Mutational analysis of a minibinder against a bacterial GatB/YqeY domain-containing protein

The target is a bacterial GatB/YqeY domain-containing protein, with the sequence: MSLQSKISEDVKNALRNQEKLKLSVLRMLLASIKNRIIELKNKELPDEQIVAVIGSEIKKRRDAVYEFEKVGRQDAADAEKDEISILMDYMPAQLTEDQIISLIDNTISELSIESIKDLGKLMKSLMPKTRGKADGALVSKLVRKKLDNL

The starting minibinder has the sequence: MEELRRELRRAYREARRDPEVREILGKSGYFKQRFQVLIADESDSEFVADDLRSLISDLEFLLEKARERRRRR

Predicted complex (target, then binder):
């Protein structure tokens, strides 16, 4: 079963089971998927593209959390975190911080990285290994921390 | 349902006129997407009505806080 088909089935189940938040989140996700399908002139998206759309939806909500917390609206921020949690169920298994650090260390060794001057080279090699599996901001933070301690 | 959609359009327009709230709306595509999806949804279910009310409330709150901050200066 494709990821797009699973999401479509889950919309029907959310409506049947009166899962208000999940239905709201998945309707928005389907709208984003539909827009992407129109751009590519396809009837369906491959799972990799669905994951990319979900990642964008998560980022938008993370940005919203930050803005709501900044203005003291923690209830709204928590609601957005709940929406992120729903979307994460459709993402591939996420790398733990320790796994990201190990990946960075291995890549530094593999490429013989010696200084911050090689930041771009390191990030270019890491990007395909972390896409969809880790928050890009977290990866960048950990990379900079590692290179600063060389 | 048409009254809620009219109210949402008004709230969204008013929020975009405020420079501080417009900046918040612009940093995230989230509010624009919520607005577009809800305005286009023609169903009359209570789930859609609740979503409309929620977005209206969020926009009004952001606007109120921006105006309050300027007065407190």
């Amino acid at each position: 079963m494709s990821l797009q088909s699973k999401i479509s089935e889950d919309v029907k189940n959310a409506l049947r089971n009166q899962e208000k938040l999940k239905l709201s989140v998945l309707r928005m996700l389907l709208a984003s998927i539909k827009n992407r399908i129109i751009e590519l002139k396809n009837k369906e998206l491959p799972d990799e593209q669905i994951v990319a759309v979900i990642g964008s939806e998560i980022k938008k909500r993370r940005d919203a959390v930050y803005e709501f917390e900044k203005v003291g609206r923690q209830d709204a921020a928590d609601a957005e975190k709940d929406e992120i949690s729903i979307l994460m169920d459709y993402m591939p298994a996420q790398l733990t911080e320790d796994q990201i650090i190990s990946l960075i260390d291995n890549t530094i060794s593999e490429l013989s990285i010696e200084s911050i001057k090689d930041l771009g080279k390191l990030m270019k090699s890491l990007m395909p290994k972390t896409r969809g599996k880790a928050d890009g901001a977290l990866v960048s933070k950990l990379v900079r921390k590692k290179l600063d301690n060389l | 349902m048409e009254e809620l959609r009219r109210e949402l359009r008004r709230a969204y327009r008013e929020a975009r006129r405020d420079p501080e709230v417009r900046e918040i709306l612009g940093k995230s595509g989230y509010f624009k997407q919520r607005f577009q999806v809800l305005i286009a949804d023609e169903s009359d279910s209570e789930f859609v009505a609740d979503d409309l009310r929620s977005l209206i409330s969020d926009l009004e709150f952001l606007l109120e806080k921006a105006r309050e901050r300027r007065r407190r200066r």

All structures, and all judgements of whether a mutation strengthens, weakens or preserves binding, are computed rather than measured.

The first candidate mutates binder phenylalanine 47 to alanine and aspartate 50 to serine, and predicted binding is about the same. The starting design has no reliable placement on the target. In the candidate's fourth helix, Ala47 finds no consistent partner and Ser50 only grazes target Asp135 and Ala137. The starting sequence remains the working design.

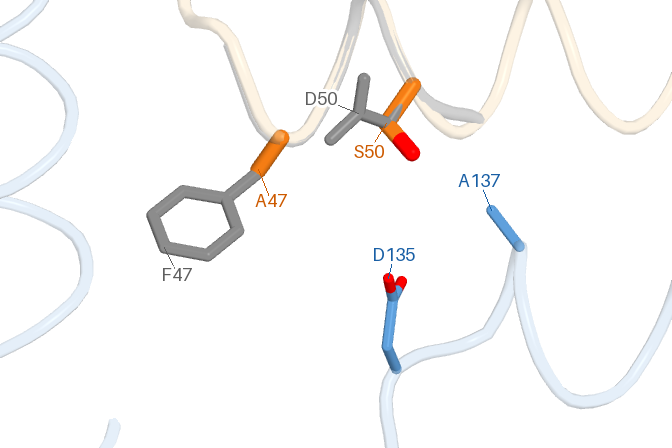
Phenylalanine 47 to alanine and aspartate 50 to serine, with the old binder overlaid on the new pose, old side chains in gray, new ones in orange, and target Asp135 and Ala137 in blue. Here and below, any dashes link polar atoms that lie close in one sampled model; some don't hold up in repeat predictions, and the text doesn't count them.

Mutating glycine 29 to serine, in the third helix, is expected to reduce affinity. Neither version settles convincingly on the target, so contacts cannot explain the loss.

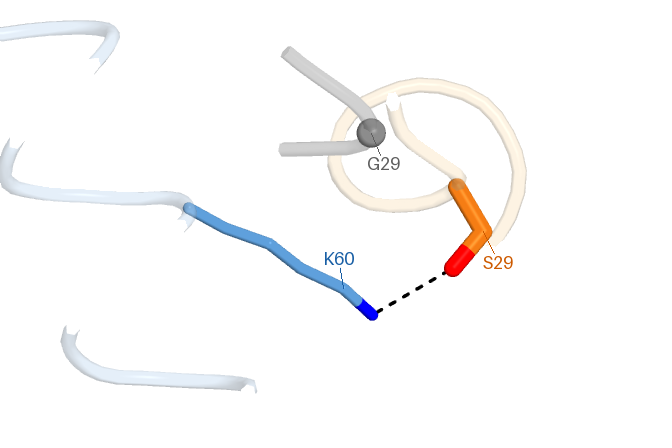
Glycine 29 to serine, with target Lys60.

Changing arginine 34 to glutamine leaves predicted affinity essentially unchanged. The third helix loses a positive charge, but the binding mode stays uncertain, and the working design keeps its arginine.

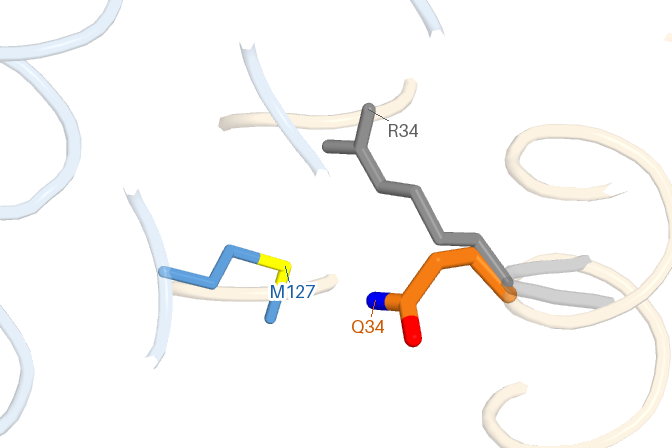
Arginine 34 to glutamine, with target Met127 and the old binder overlaid on the new pose.

A candidate carrying valine 48 to isoleucine ranks lower. This slightly enlarges a side chain in the fourth helix, but no dependable complex shows why that is unfavorable.

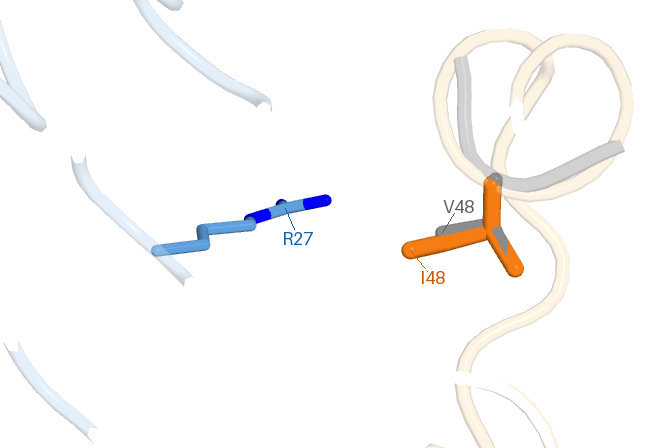
Valine 48 to isoleucine, with target Arg27.

With isoleucine 24 mutated to valine, predicted binding is comparable to that of the working design. Val24, in the second helix, rests against target Glu67, but the contact brings no clear advantage and the mutation is not retained.

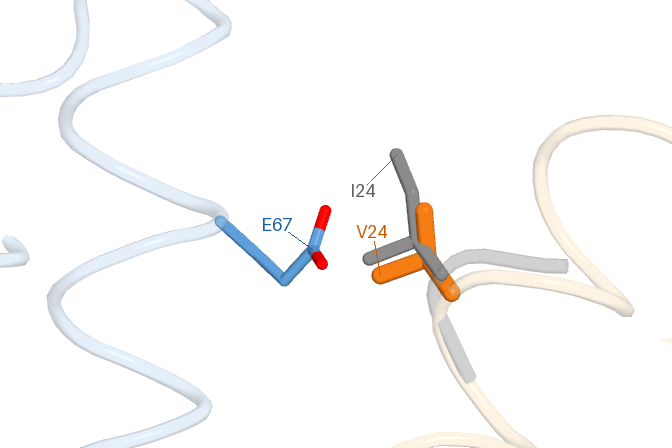
Isoleucine 24 to valine, with target Glu67.

Predicted binding is weaker after mutation of phenylalanine 47 to leucine. The side chain stays hydrophobic but loses its aromatic ring. With both placements uncertain, the cost cannot be traced to a particular contact.

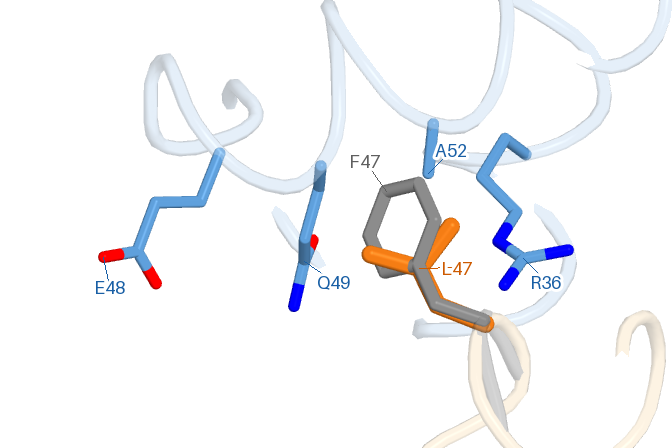
Phenylalanine 47 to leucine, with target Arg36, Glu48, Gln49 and Ala52 and the old binder overlaid on the new pose.

The next candidate combines arginine 16 to glutamate with lysine 27 to arginine, and predicted affinity increases. The binder now has a defined placement. Its Arg27, in the second helix, forms a salt bridge with target Glu67, although it also lies near the positive charge of target Lys70. Glu16, in the first helix, makes no lasting contact. The bridge is a plausible source of the gain, but Glu16 could act through overall charge or helix stability, and neither mutation is tested alone. Both enter the working design.

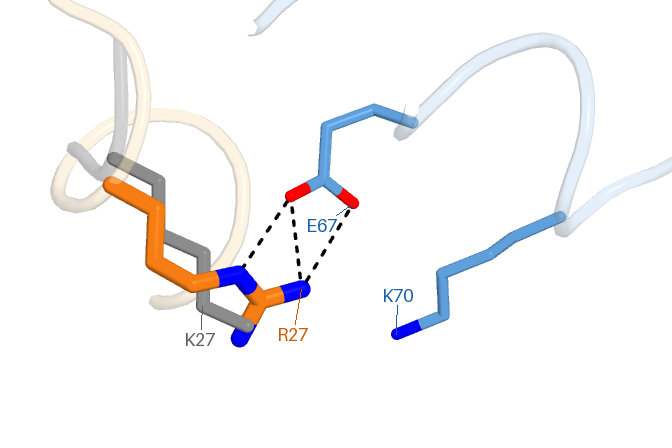
Lysine 27 to arginine, with target Glu67 and Lys70.

Mutating serine 43 to glutamate has little effect on predicted affinity. Ser43 lies in a loop with no regular partner, whereas Glu43 pairs with the target's own Arg27. The cost of ordering a flexible, exposed side chain may offset the attraction, and the serine stays.

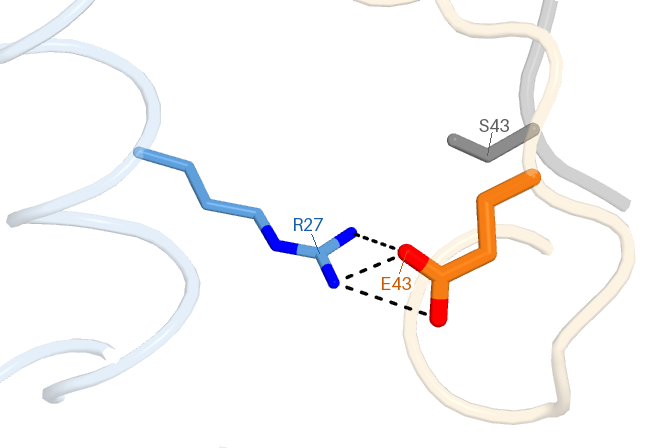
Serine 43 to glutamate, with target Arg27.

When aspartate 51 is mutated to glutamate, the candidate is predicted to bind far worse. Asp51, in the fourth helix, hydrogen bonds to target Ser24, and with Glu51 the binder loses its defined placement. Because the charge is conserved, the likely problem is reach: an extra methylene may carry the carboxylate out of position.

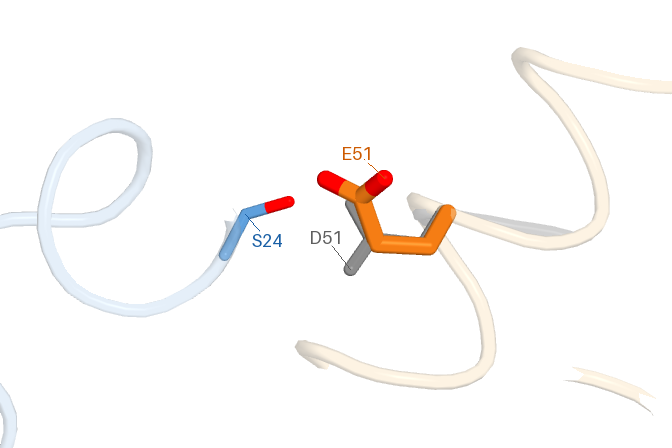
Aspartate 51 to glutamate, with target Ser24 and the candidate overlaid on the earlier pose.

The mutation of phenylalanine 61 to tyrosine ranks about level with the working design. Either ring, projecting from the fourth helix, lies against target Val71 and Arg73, so the hydroxyl appears to be tolerated. Elsewhere, binder Gln33 loses its hydrogen bond to target Lys60. The phenylalanine is kept.

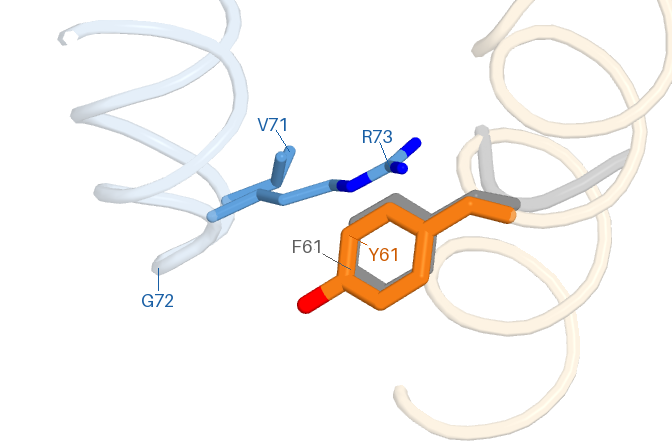
Phenylalanine 61 to tyrosine, with target Val71, Gly72 and Arg73.

Mutating phenylalanine 31 to tyrosine together with phenylalanine 47 to tyrosine makes predicted binding much weaker. In the working design, Phe31 of the third helix meets target Phe68, while Phe47 nestles among target Leu15, Lys20 and Leu23. With the tyrosines, no reliable complex emerges. Burying a hydroxyl without a hydrogen-bond partner is costly and could explain this, but either site, or both, may be responsible.

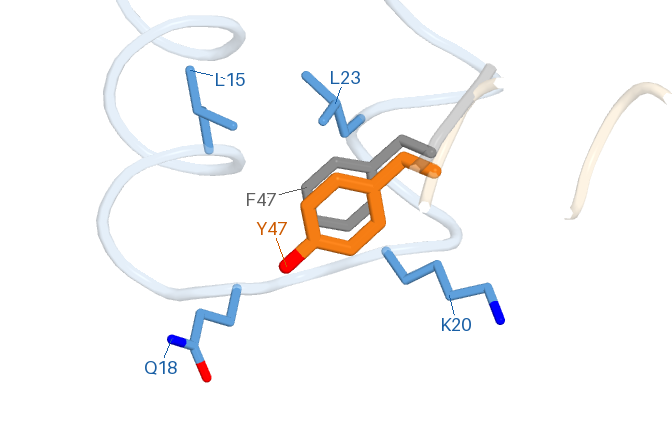
Phenylalanine 47 to tyrosine, with target Leu15, Gln18, Lys20 and Leu23.

On mutation of arginine 69 to tyrosine, predicted affinity decreases sharply. Arg69, near the end of the fourth helix, only brushes target Val71, yet its replacement leaves the binding mode unresolved. So slight a contact does not account for so large a loss.

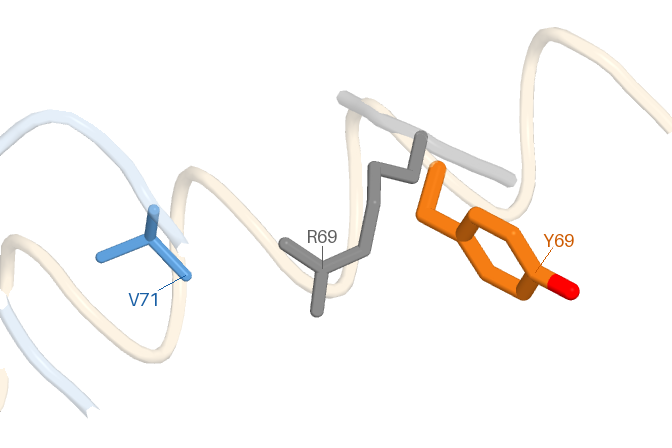
Arginine 69 to tyrosine, with target Val71.

Changing serine 28 to isoleucine is expected to reduce affinity. This loop serine lightly touches target Lys60, Asp63 and Ala64, and the candidate cannot be placed with confidence. A bulky, branched residue may fit poorly so close to the target helix, or may distort the binder's loop.

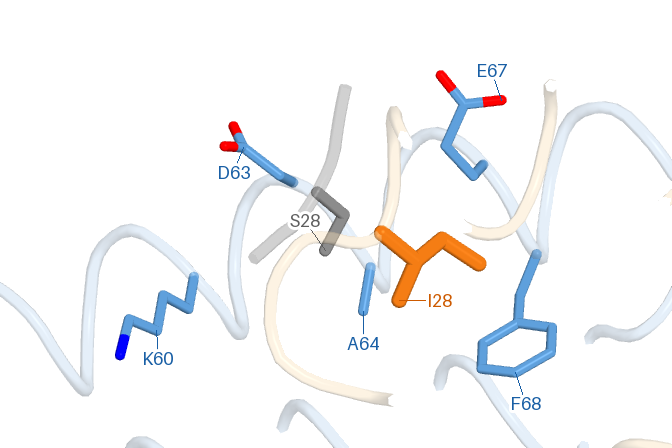
Serine 28 to isoleucine, with target Lys60, Asp63, Ala64, Glu67 and Phe68.

The candidate with aspartate 58 mutated to glutamate ranks lower. Asp58, in the fourth helix, sits against target Phe68 and forms a salt bridge with target Arg73, close to the negative charge of target Glu80. With Glu58 the placement becomes uncertain, perhaps because the longer side chain upsets this balance of attraction and repulsion.

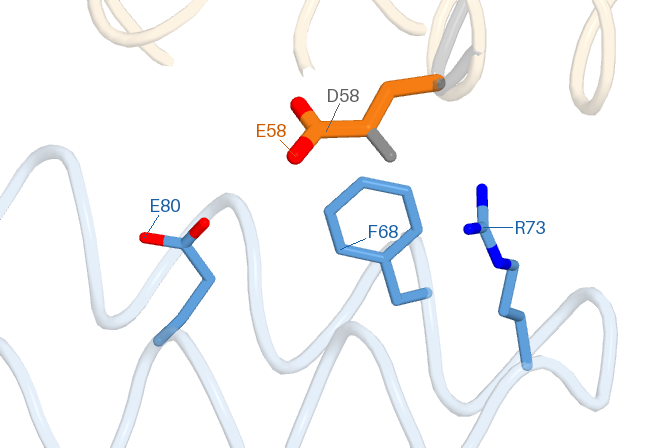
Aspartate 58 to glutamate, with target Phe68, Arg73 and Glu80 and the candidate overlaid on the earlier pose.

With serine 45 mutated to aspartate, predicted binding is stronger. The loop serine has no consistent partner, whereas Asp45 forms a salt bridge with target Arg27. Binder Glu43 reaches the same arginine without benefit, which suggests that the position and length of the acid matter as well as its charge. Asp45 joins the working design.

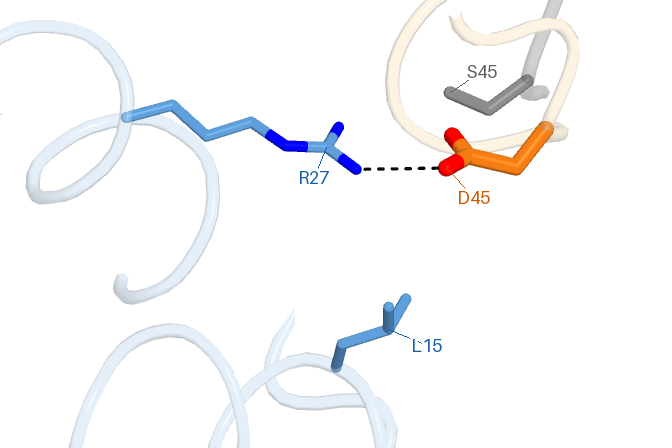
Serine 45 to aspartate, with target Leu15 and Arg27.

Mutating tyrosine 30 to isoleucine is expected to enhance affinity greatly. Tyr30, in the third helix, contacts target Lys60, Arg61, Ala64 and Glu80, and hydrogen bonds to that glutamate. Ile30 keeps only the packing against Lys60 and Arg61, but its neighbors gain. Binder Ser28 now settles against target Ala64, and binder Arg34 forms a salt bridge with target Glu80, despite approaching the like-charged target Arg61. The smaller side chain probably lets the surrounding surfaces fit more closely, outweighing the lost hydrogen bond. The mutation is carried forward.

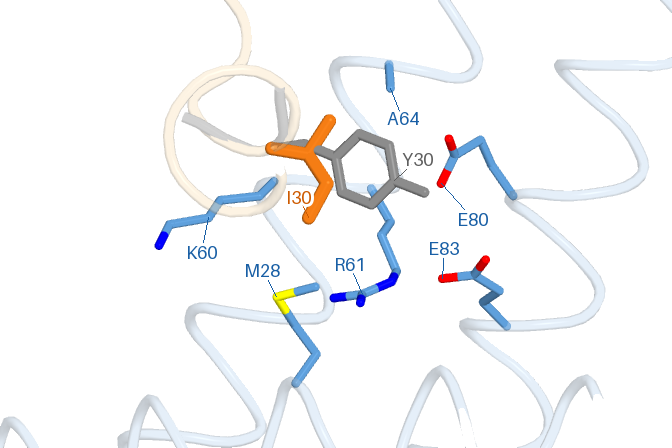
Tyrosine 30 to isoleucine, with target Met28, Lys60, Arg61, Ala64, Glu80 and Glu83.

A candidate that mutates phenylalanine 61 to aspartate is predicted to bind worse. Asp61 still contacts target Arg73 and adds a salt bridge to it, but the packing against target Val71 disappears, and binder Asp58 loses its own bridge to Arg73. The new acid thus appears to displace an existing ion pair while giving up hydrophobic surface. Added packing between binder Arg27 and target Glu67 does not compensate, and Phe61 stays.

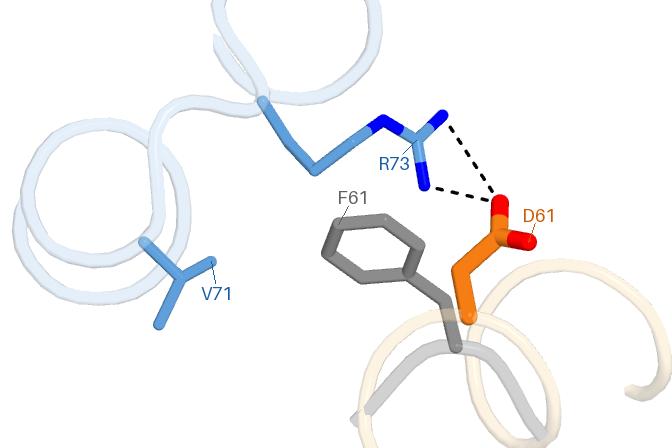
Phenylalanine 61 to aspartate, with target Val71 and Arg73.

The best design overall carries arginine 16 to glutamate, lysine 27 to arginine, tyrosine 30 to isoleucine and serine 45 to aspartate. It ranks far higher than the starting design, and its interface is predicted with confidence.

Its sequence is: MEELRRELRRAYREAERDPEVREILGRSGIFKQRFQVLIADESDDEFVADDLRSLISDLEFLLEKARERRRRR

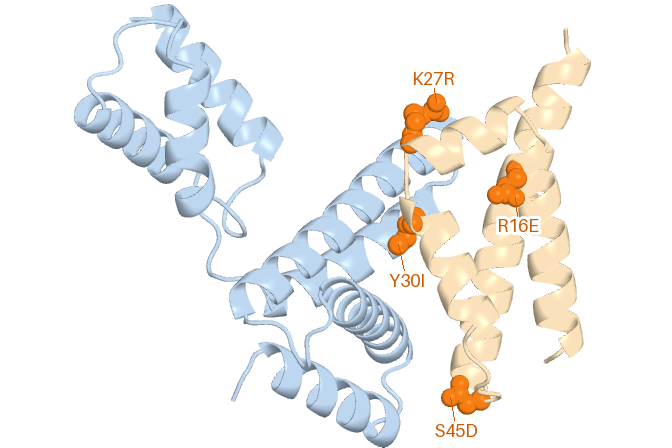
The final complex, with the target in pale blue, the binder in pale orange and the side chains that differ from the start as orange spheres.

Against this target, the predictions favor hydrophobic contacts bordered by well-placed charges. Phenylalanine suits binder position 47, against target Leu15, Gln18, Lys20 and Leu23, and position 31, against target Phe68. Position 61 favors an aromatic ring over target Val71 and Arg73. Beside target Lys60 to Ala64, smaller residues are preferred: serine over isoleucine at 28, and especially isoleucine over tyrosine at 30. Binder Gln33 and Val37 cover target Met28, and Gln33 hydrogen bonds to target Ser32, Glu57 and Lys60, although neither position is varied.

The favored acids are short, with aspartates at binder positions 45, 51 and 58 facing target Arg27, Ser24 and Arg73, respectively. The model also pairs binder Asp50 with target Lys20, binder Arg27 with target Glu67, and binder Arg34 with target Glu80 and Glu83, though their separate contributions are not established. The predictions disfavor lengthening Asp51 or Asp58, placing tyrosines at 31 and 47 together, and introducing a competing acid at 61. For less clear reasons, they also disfavor tyrosine at 69 and, in the starting design, serine at 29, leucine at 47 and isoleucine at 48.